The starting design was an antibody Fv, with a heavy chain (HC) and a light chain (LC), modelled against a SAM domain-containing protein from Timema. All structures and outcomes described here came from computation, and none was measured.

Target sequence: MQLAPRPHLNIPQWLNILELEQYGAVFQHLQGVEDLLSFSEADIKDLGVKNSAHRARIVSSLVALRTKYDKSKIILSCYVVHLGDSQIPASVA

Starting design: VH: QVQLQESGAELVRPGASVKLSCKASGYTSTALNSNWVKQRPGQGLEWIGNIIALLDSINYNQKFKDKATLTVDKSSNTAYIQLSSPTSEDSAVYYCTRFFSDTDYWGQGTTLTVSA VL: DIQLTQSPALMSASPGEKVTMTCSASSSVDDIYWYQQKPRSSPKPWIYLTSDLESGVPARFSGSGSGTSYSLTISSMEAEDAATYYCQQEDYPPFTFGGGTKLELK

A model of the two together, with the target as the first chain:
């Protein structure tokens, strides 16, 4: 399965959903949220998001969006992992 | 050891544009999150604006939007503030600050005096 | 713009006294930052995120508050604590400072 061009995720809409519009100026020149998908919590902190609750909202959203971005590629990979006889999130150690 | 070294004191004529510098040493993050703060004698602190060079993000306090221009030279790790058309109201100490590695660093301040 | 009002503007305390100063915001903020400034020196970060002490800040200092009302407390005044203290918010640009509280040794 071949992905279409990566979806553009609107920064102002994303911040509005998170109730973090105060950071609009920080991200104003990015093409979209897709440009942040590789950023860690430490990266977000260094950009000036010092409040830990704000970072938690941002990072949780980026993790979820990264998973969604990878689903079109990962759906086939998750199928291969499921052949190991366990649910992916419920795998016993 | 991380240090911010600001340029030396300046005495300028009214209207003669001036550019103050702030060089960071001791290696910094790629974000290069730089702020400038103004303090007039006997008065409080005013945030002028910041620049996050990694994201090309420049944010001004509206009060200073037509007065100050913030830039960063990434290769020399130096932040700049340029003041256009200085007046006596611009006479102040100007501090640069950098946020990185979980810490806010402050320069020693640059005194700007705009002569009559 | 969020205005920060610090009270009192000027106060004195003897060694050993408890000191409390306040920072009131014109609208709700998530956190307040505090700075200590002595004459001819740059402001020093002192308390961040309302209650967390910067490295090297003595344990006699504490910060508290929420919403529009914040405070800095010194449990037992020492001579070295005489300084001007500024609060700042960094939640809503422009990142405004309070007018300062000058603390003098009595």
């Amino acid at each position: 399965m071949q992905l279409a061009p990566r979806p553009h995720l609107n920064i102002p809409q994303w911040l509005n959903i998170l109730e973090l519009e105060q950071y609009g100026a920080v991200f104003q020149h990015l093409q979209g949220v897709e440009d942040l998908l590789s950023f860690s919590e430490a990266d977000i902190k260094d950009l000036g998001v010092k409040n830990s609750a704000h970072r938690a909202r941002i990072v949780s959203s980026l993790v979820a969006l990264r998973t969604k971005y990878d689903k079109s590629k990962i759906i086939l990979s998750c199928y291969v992992v499921h052949l190991g006889d366990s649910q992916i999130p419920a795998s016993v150690a | 050891q991380v240090q911010l070294q600001e340029s030396g004191a300046e005495l300028v004529r009214p209207g003669a544009s001036v550019k103050l510098s702030c060089k960071a040493s001791g290696y910094t993050s790629t974000a290069l999150n730089s702020n400038w703060v103004k303090q007039r004698p006997g008065q409080g602190l005013e945030w002028i604006g910041n620049i996050i060079a990694l994201l090309d993000s420049i944010n001004y306090n509206q009060k200073f939007k037509d007065k100050a221009t913030l830039t960063v030279d990434k290769s020399s790790n130096t932040a700049y503030i340029q003041l256009s058309s200085p007046t006596s109201e611009d006479s102040a100490v100007y501090y640069c600050t950098r946020f990185f590695s979980d810490t806010d660093y402050w320069g020693q301040g640059t005194t700007l005096t705009v002569s009559a | 713009d969020i205005q920060l009002t610090q009270s009192p503007a000027l106060m004195s305390a003897s060694p050993g006294e408890k000191v409390t100063m306040t920072c009131s915001a014109s609208s709700s903020v998530d956190d307040i930052y505090w700075y200590q400034q002595k004459p001819r020196s740059s402001p020093k970060p002192w308390i961040y995120l309302t209650s967390d002490l910067e490295s090297g800040v003595p344990a006699r200092f504490s910060g508290s508050g929420s919403g529009t009302s914040y405070s800095l407390t010194i449990s037992s005044m020492e001579a070295e604590d005489a300084a001007t203290y500024y609060c700042q918010q960094e939640d809503y640009p422009p990142f405004t400072f309070g007018g300062g509280t000058k603390l003098e040794l009595k």

Numbering is sequential along each chain, and residues without an HC or LC label belong to the target. HC I52, HC L54 and HC L55, in CDR-H2, covered a hydrophobic patch formed by V26, F27, F39 and L47. In CDR-H3, HC F99 lay against K45 and K50, while HC D102 formed a salt bridge with K45. HC D104 and LC E90 both paired with K50, and other light-chain residues reached Q22, N51 and H54. Each variant was compared with the parent sequence, meaning the best design up to that point.

The combination of HC A31S, HC F100Y and HC S101D was predicted to boost binding. HC S31 stayed against D46, as the alanine had, and HC Y100 remained at the fringe of that residue. Position HC 101 exchanged a marginal contact with D46 for one with K45, a plausible neighbor for an aspartate. HC L54 also gained contact with L47, and HC L55 with L30. No single mutation could be credited, and all three entered the parent sequence.

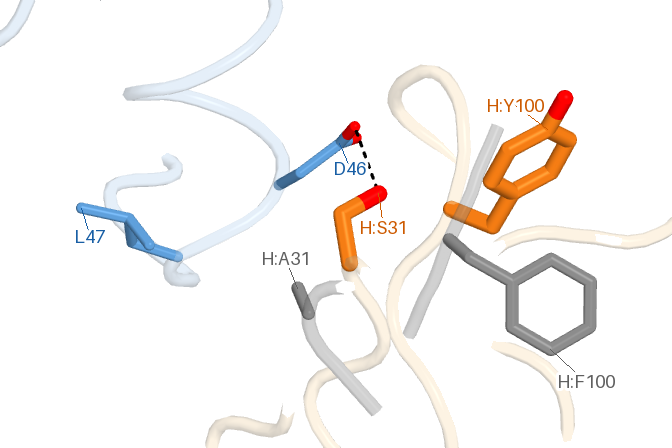
HC A31S and HC F100Y beside target D46 and L47, with old side chains in gray, new ones in orange and target residues in blue. The close-ups each come from a single predicted structure, whose polar contacts are dashed; the text goes by what most predictions agree on, which may be fewer bonds.

LC Y92W, made alone, was also predicted to boost binding. The tyrosine in CDR-L3 had rested against Q22, whereas the tryptophan covered both E21 and Q22. Its larger ring probably buried more of this target loop, outweighing a lost contact between LC L49 and K50. The mutation was carried forward.

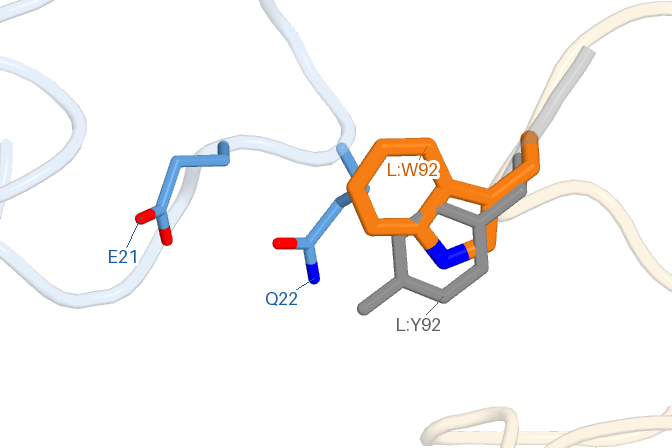
LC Y92W with target E21 and Q22.

Together, HC S57T, HC F99S and LC D30Y were predicted to diminish binding sharply. The variant could not be placed reliably on the target, so its new contacts were unknown. In the parent sequence, HC S57 only grazed the target, but HC F99 lay against K45 and K50, and LC D30 hydrogen-bonded to Q22 and H54. Serine cannot cover lysine side chains as a phenyl ring does, and tyrosine lacks the compact carboxylate of aspartate, so either change may have contributed. The parent sequence was retained.

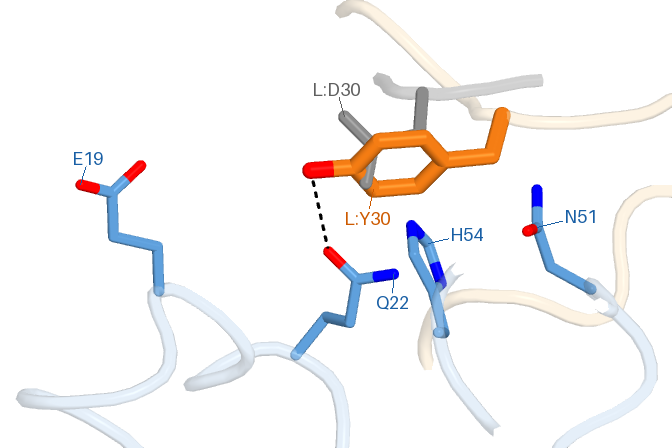
LC D30Y with target E19, Q22, N51 and H54.

For HC L55F with LC D30Y and LC L49I, the prediction was diminished binding. HC F55 kept F39 and L47 but traded V26 for L30, and its neighbors HC I52 and HC L54 lost L47, suggesting that the ring rearranged the hydrophobic contact. LC Y30 rested on Q22 without the aspartate's hydrogen bonds, while LC I49 preserved the contact with N51. New hydrogen bonds from HC S29, HC T30 and HC S31 to D46 apparently did not compensate, and the variant was dropped.

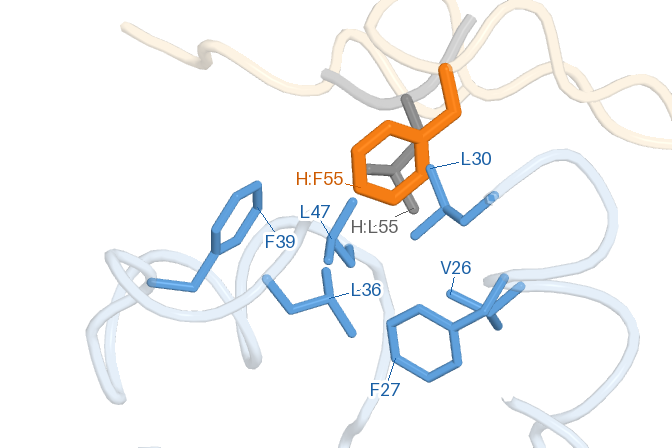
HC L55F with target V26, F27, L30, L36, F39 and L47.

Pairing HC N33G with the reversion LC W92Y was predicted to diminish binding. Glycine removed the hydrogen bond from HC N33 to the L47 backbone, tyrosine gave up E21, and LC D30 no longer lay against H54. Because tryptophan had already outperformed tyrosine in isolation, the reversion probably explained some of the decline, leaving the cost of the glycine unresolved. Neither mutation was kept.

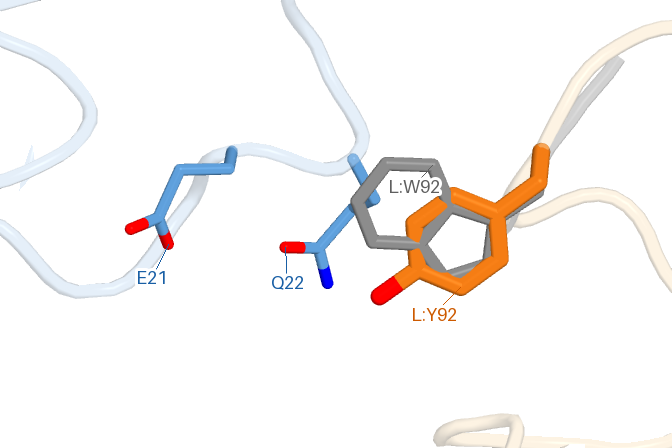
LC W92Y with target E21 and Q22.

HC L32F and the reversion HC D101S were together predicted to diminish binding greatly. Phenylalanine, like leucine, made only a glancing contact with D46. HC S101 gained a backbone hydrogen bond to D46 and HC N59 met A25, but HC D102 lost a salt bridge to R55 that it made in the parent sequence. Less negative charge near K45 and R55, or a disturbed CDR-H1, could have mattered, although the contacts did not fully explain so large an effect. The parent sequence stood.

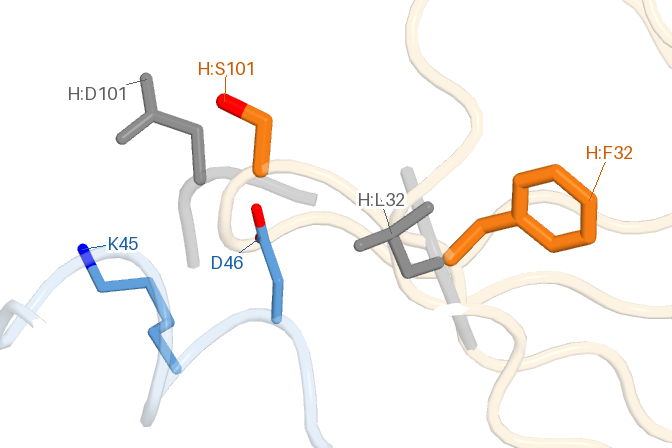
HC D101S and HC L32F with target K45 and D46.

A variant carrying HC D102Y, LC D91E and LC W92L was predicted to diminish binding severely, and it yielded no dependable binding geometry. HC D102 had paired with both K45 and R55, which a neutral tyrosine cannot do through charge. In CDR-L3, LC D91 had contacted Q22, and LC W92 had spanned E21 and Q22 with more surface than leucine offers. Two parts of the interface were thus altered at once, and the variant was discarded.

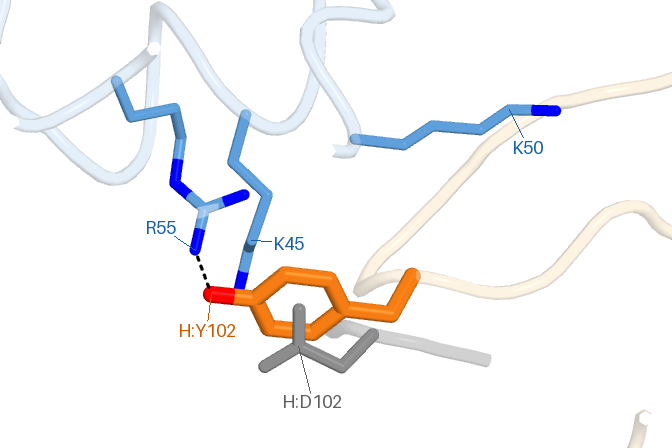
HC D102Y with target K45, K50 and R55.

Combining HC L32V, LC D30G and LC Y33D was predicted to diminish binding by a wide margin. HC V32 stayed peripheral to D46. LC G30 lost the hold on Q22 and H54, LC D33 scarcely reached the K50 that the tyrosine had lain against, and LC D31 lost its hydrogen bond to N51. CDR-L1 had therefore largely disengaged, and an extra acid near K50 seemed a poor substitute for an aromatic surface. None of these mutations advanced.

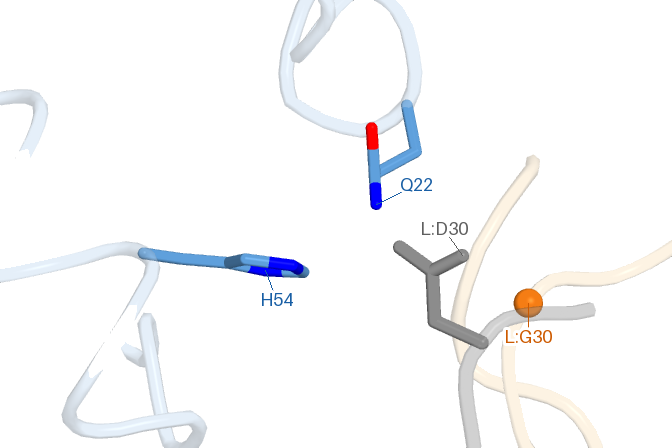
LC D30G with target Q22 and H54.

The framework mutation LC Y48F was predicted to leave binding about the same. Neither side chain made a sustained contact with the target, so removing the hydroxyl presumably cost the interface little. The parent sequence kept its tyrosine.

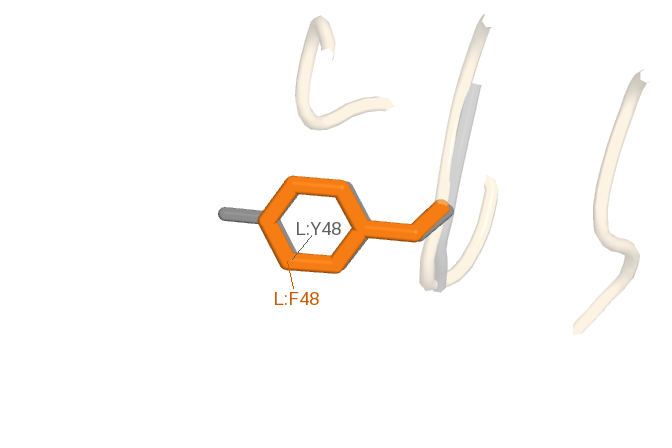
LC Y48F, with no target residue near enough to be shown.

With HC D102I and LC E90S, binding was predicted to diminish steeply. The modelled arrangement was too uncertain to interpret, but both original residues had formed salt bridges, HC D102 with K45 and R55 and LC E90 with K50. Their neutral replacements probably left this basic surface without enough countercharge, and the pair was not adopted.

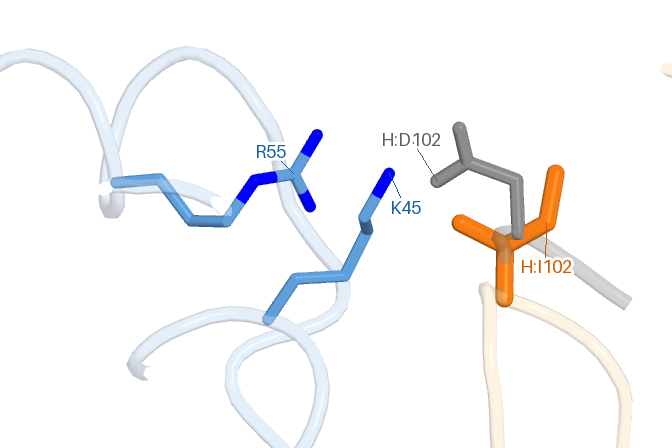
HC D102I with target K45 and R55.

On its own, HC D104E was predicted to diminish binding. The glutamate still formed a salt bridge with K50, and HC N33 gained a hydrogen bond to the D46 backbone, so the contacts gave no clear explanation. The longer, more flexible side chain may have fitted less well around the lysine. Aspartate remained in the parent sequence.

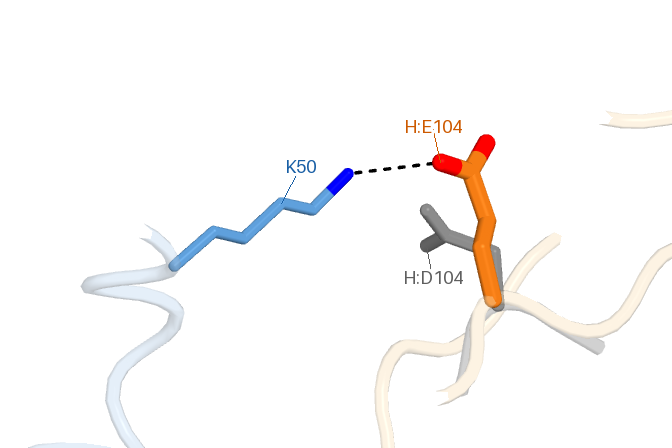
HC D104E with target K50.

The set HC L54V, HC L55Y and HC D104Y was predicted to diminish binding markedly, with no trustworthy placement on the target. Both leucines had contacted F39 and L47, and HC L55 had also reached V26. Valine shortened one side chain, tyrosine added bulk and a hydroxyl at the other, and HC D104Y removed a charged partner of K50. Any of these could have been costly, and all were set aside.

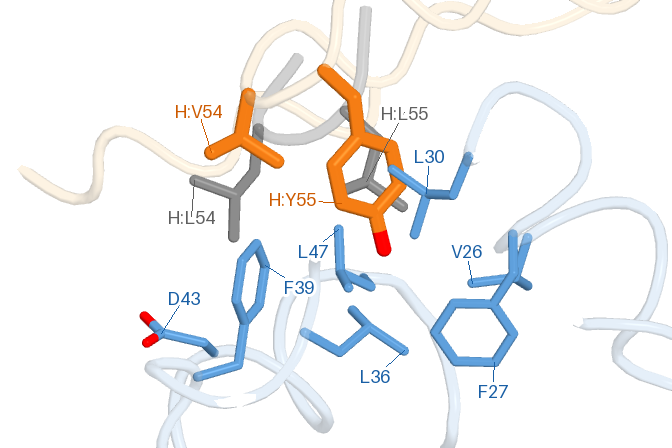
HC L55Y and HC L54V with target V26, F27, L30, L36, F39, D43 and L47.

Introducing HC I52L, HC L54D and HC D102L was predicted to diminish binding strongly, again without a well-defined complex. HC I52 had lain against V26 and L47, and HC L54 against F39 and L47. Leucine at HC 52 preserved hydrophobicity, but the other mutations put a charge where the target was nonpolar and removed one where it was basic. This mismatch was a likely cause, and the parent sequence was unchanged.

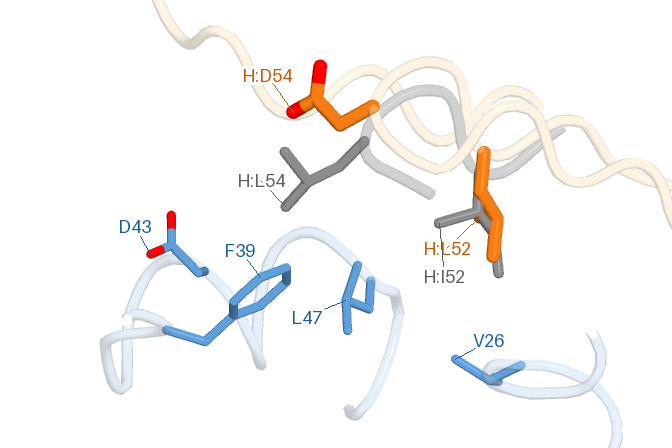
HC L54D and HC I52L, overlaid on the pose of the parent sequence, with target V26, F39, D43 and L47.

HC D104S, LC D30S and LC E90T were jointly predicted to diminish binding substantially, and the variant's position on the target was unresolved. The mutations removed both carboxylates paired with K50, along with the one that hydrogen-bonded to Q22 and H54. Small hydroxyl side chains can form hydrogen bonds, but they probably could not replace this charge and reach. The variant was not pursued.

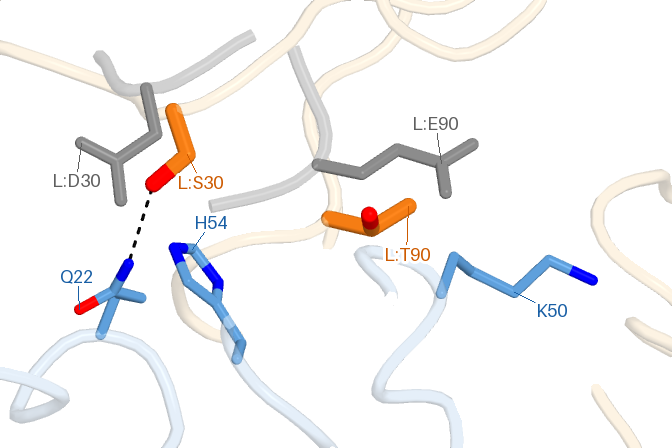
LC D30S and LC E90T with target Q22, K50 and H54.

HC S34T together with HC D56G was predicted to boost binding. Neither serine nor threonine at HC 34 held a contact with the target, and HC 56 only brushed H29 before and after, so the effect was probably indirect, perhaps through loop shape. HC S29 and HC T30 gained hydrogen bonds to D46, while HC I52 and HC L54 lost L47 and HC L55 lost F39. A similar shift had accompanied the weaker prediction for the variant containing HC L55F, so these contacts alone did not explain the gain. Both mutations joined the parent sequence.

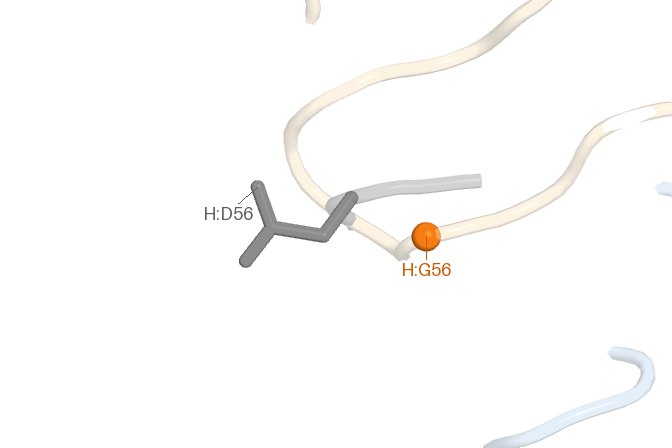
HC D56G, with no target residue close enough to appear.

LC Y48F, retested on this new parent sequence, was predicted to make essentially no difference to binding. The position still lay outside the interface with either side chain, and the mutation was not kept.

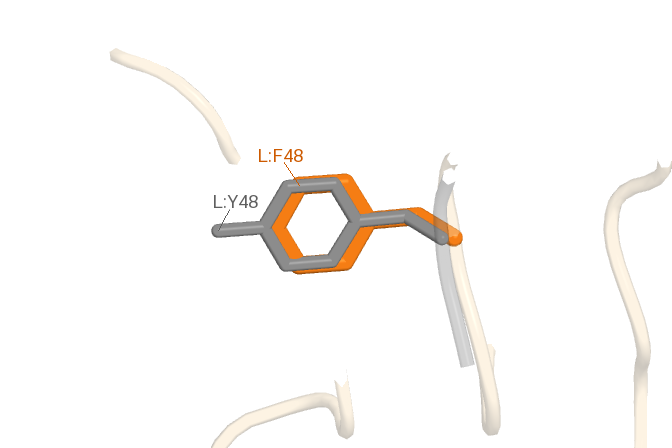
LC Y48F, with no target residue within drawing range.

The best design overall carried HC A31S, HC S34T, HC D56G, HC F100Y, HC S101D and LC Y92W. It was predicted to bind far better than the starting design, although confidence in its modelled interface was only moderate.

Final design: VH: QVQLQESGAELVRPGASVKLSCKASGYTSTSLNTNWVKQRPGQGLEWIGNIIALLGSINYNQKFKDKATLTVDKSSNTAYIQLSSPTSEDSAVYYCTRFYDDTDYWGQGTTLTVSA VL: DIQLTQSPALMSASPGEKVTMTCSASSSVDDIYWYQQKPRSSPKPWIYLTSDLESGVPARFSGSGSGTSYSLTISSMEAEDAATYYCQQEDWPPFTFGGGTKLELK

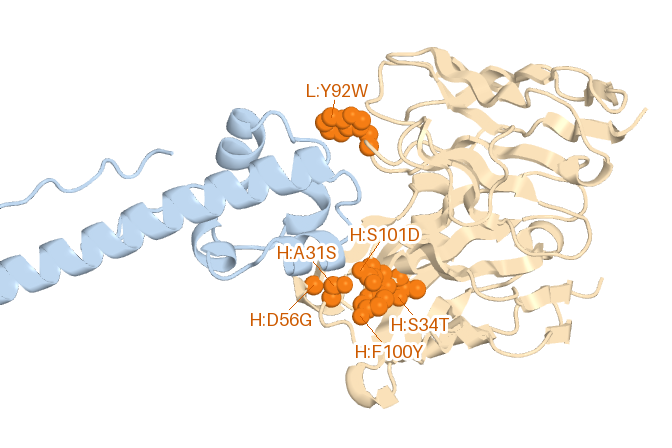
The whole final complex, with the target in pale blue, the binder in pale orange and side chains that differ from the start as orange spheres.

Overall, the predictions favored a binder that met the target's basic residues with acids: HC D102 at K45, and HC D104 and LC E90 at K50, with aromatic HC F99 and LC Y33 alongside. They favored aliphatic HC I52, HC L54 and HC L55 over the patch of V26, F27, F39 and L47. Small polar residues at HC 29 to 31 engaged D46, HC N33 and HC S57 hydrogen-bonded to the target backbone, and LC D30 and LC D31 held Q22, H54 and N51. The clearest single preferences were tryptophan over tyrosine at LC 92, against E21 and Q22, and aspartate over glutamate at HC 104. The predictions argued against neutralizing the interface acids, shrinking the aromatics beside K50, and bringing charge or larger rings into the hydrophobic patch, though these cautions rested on variants with several mutations at once.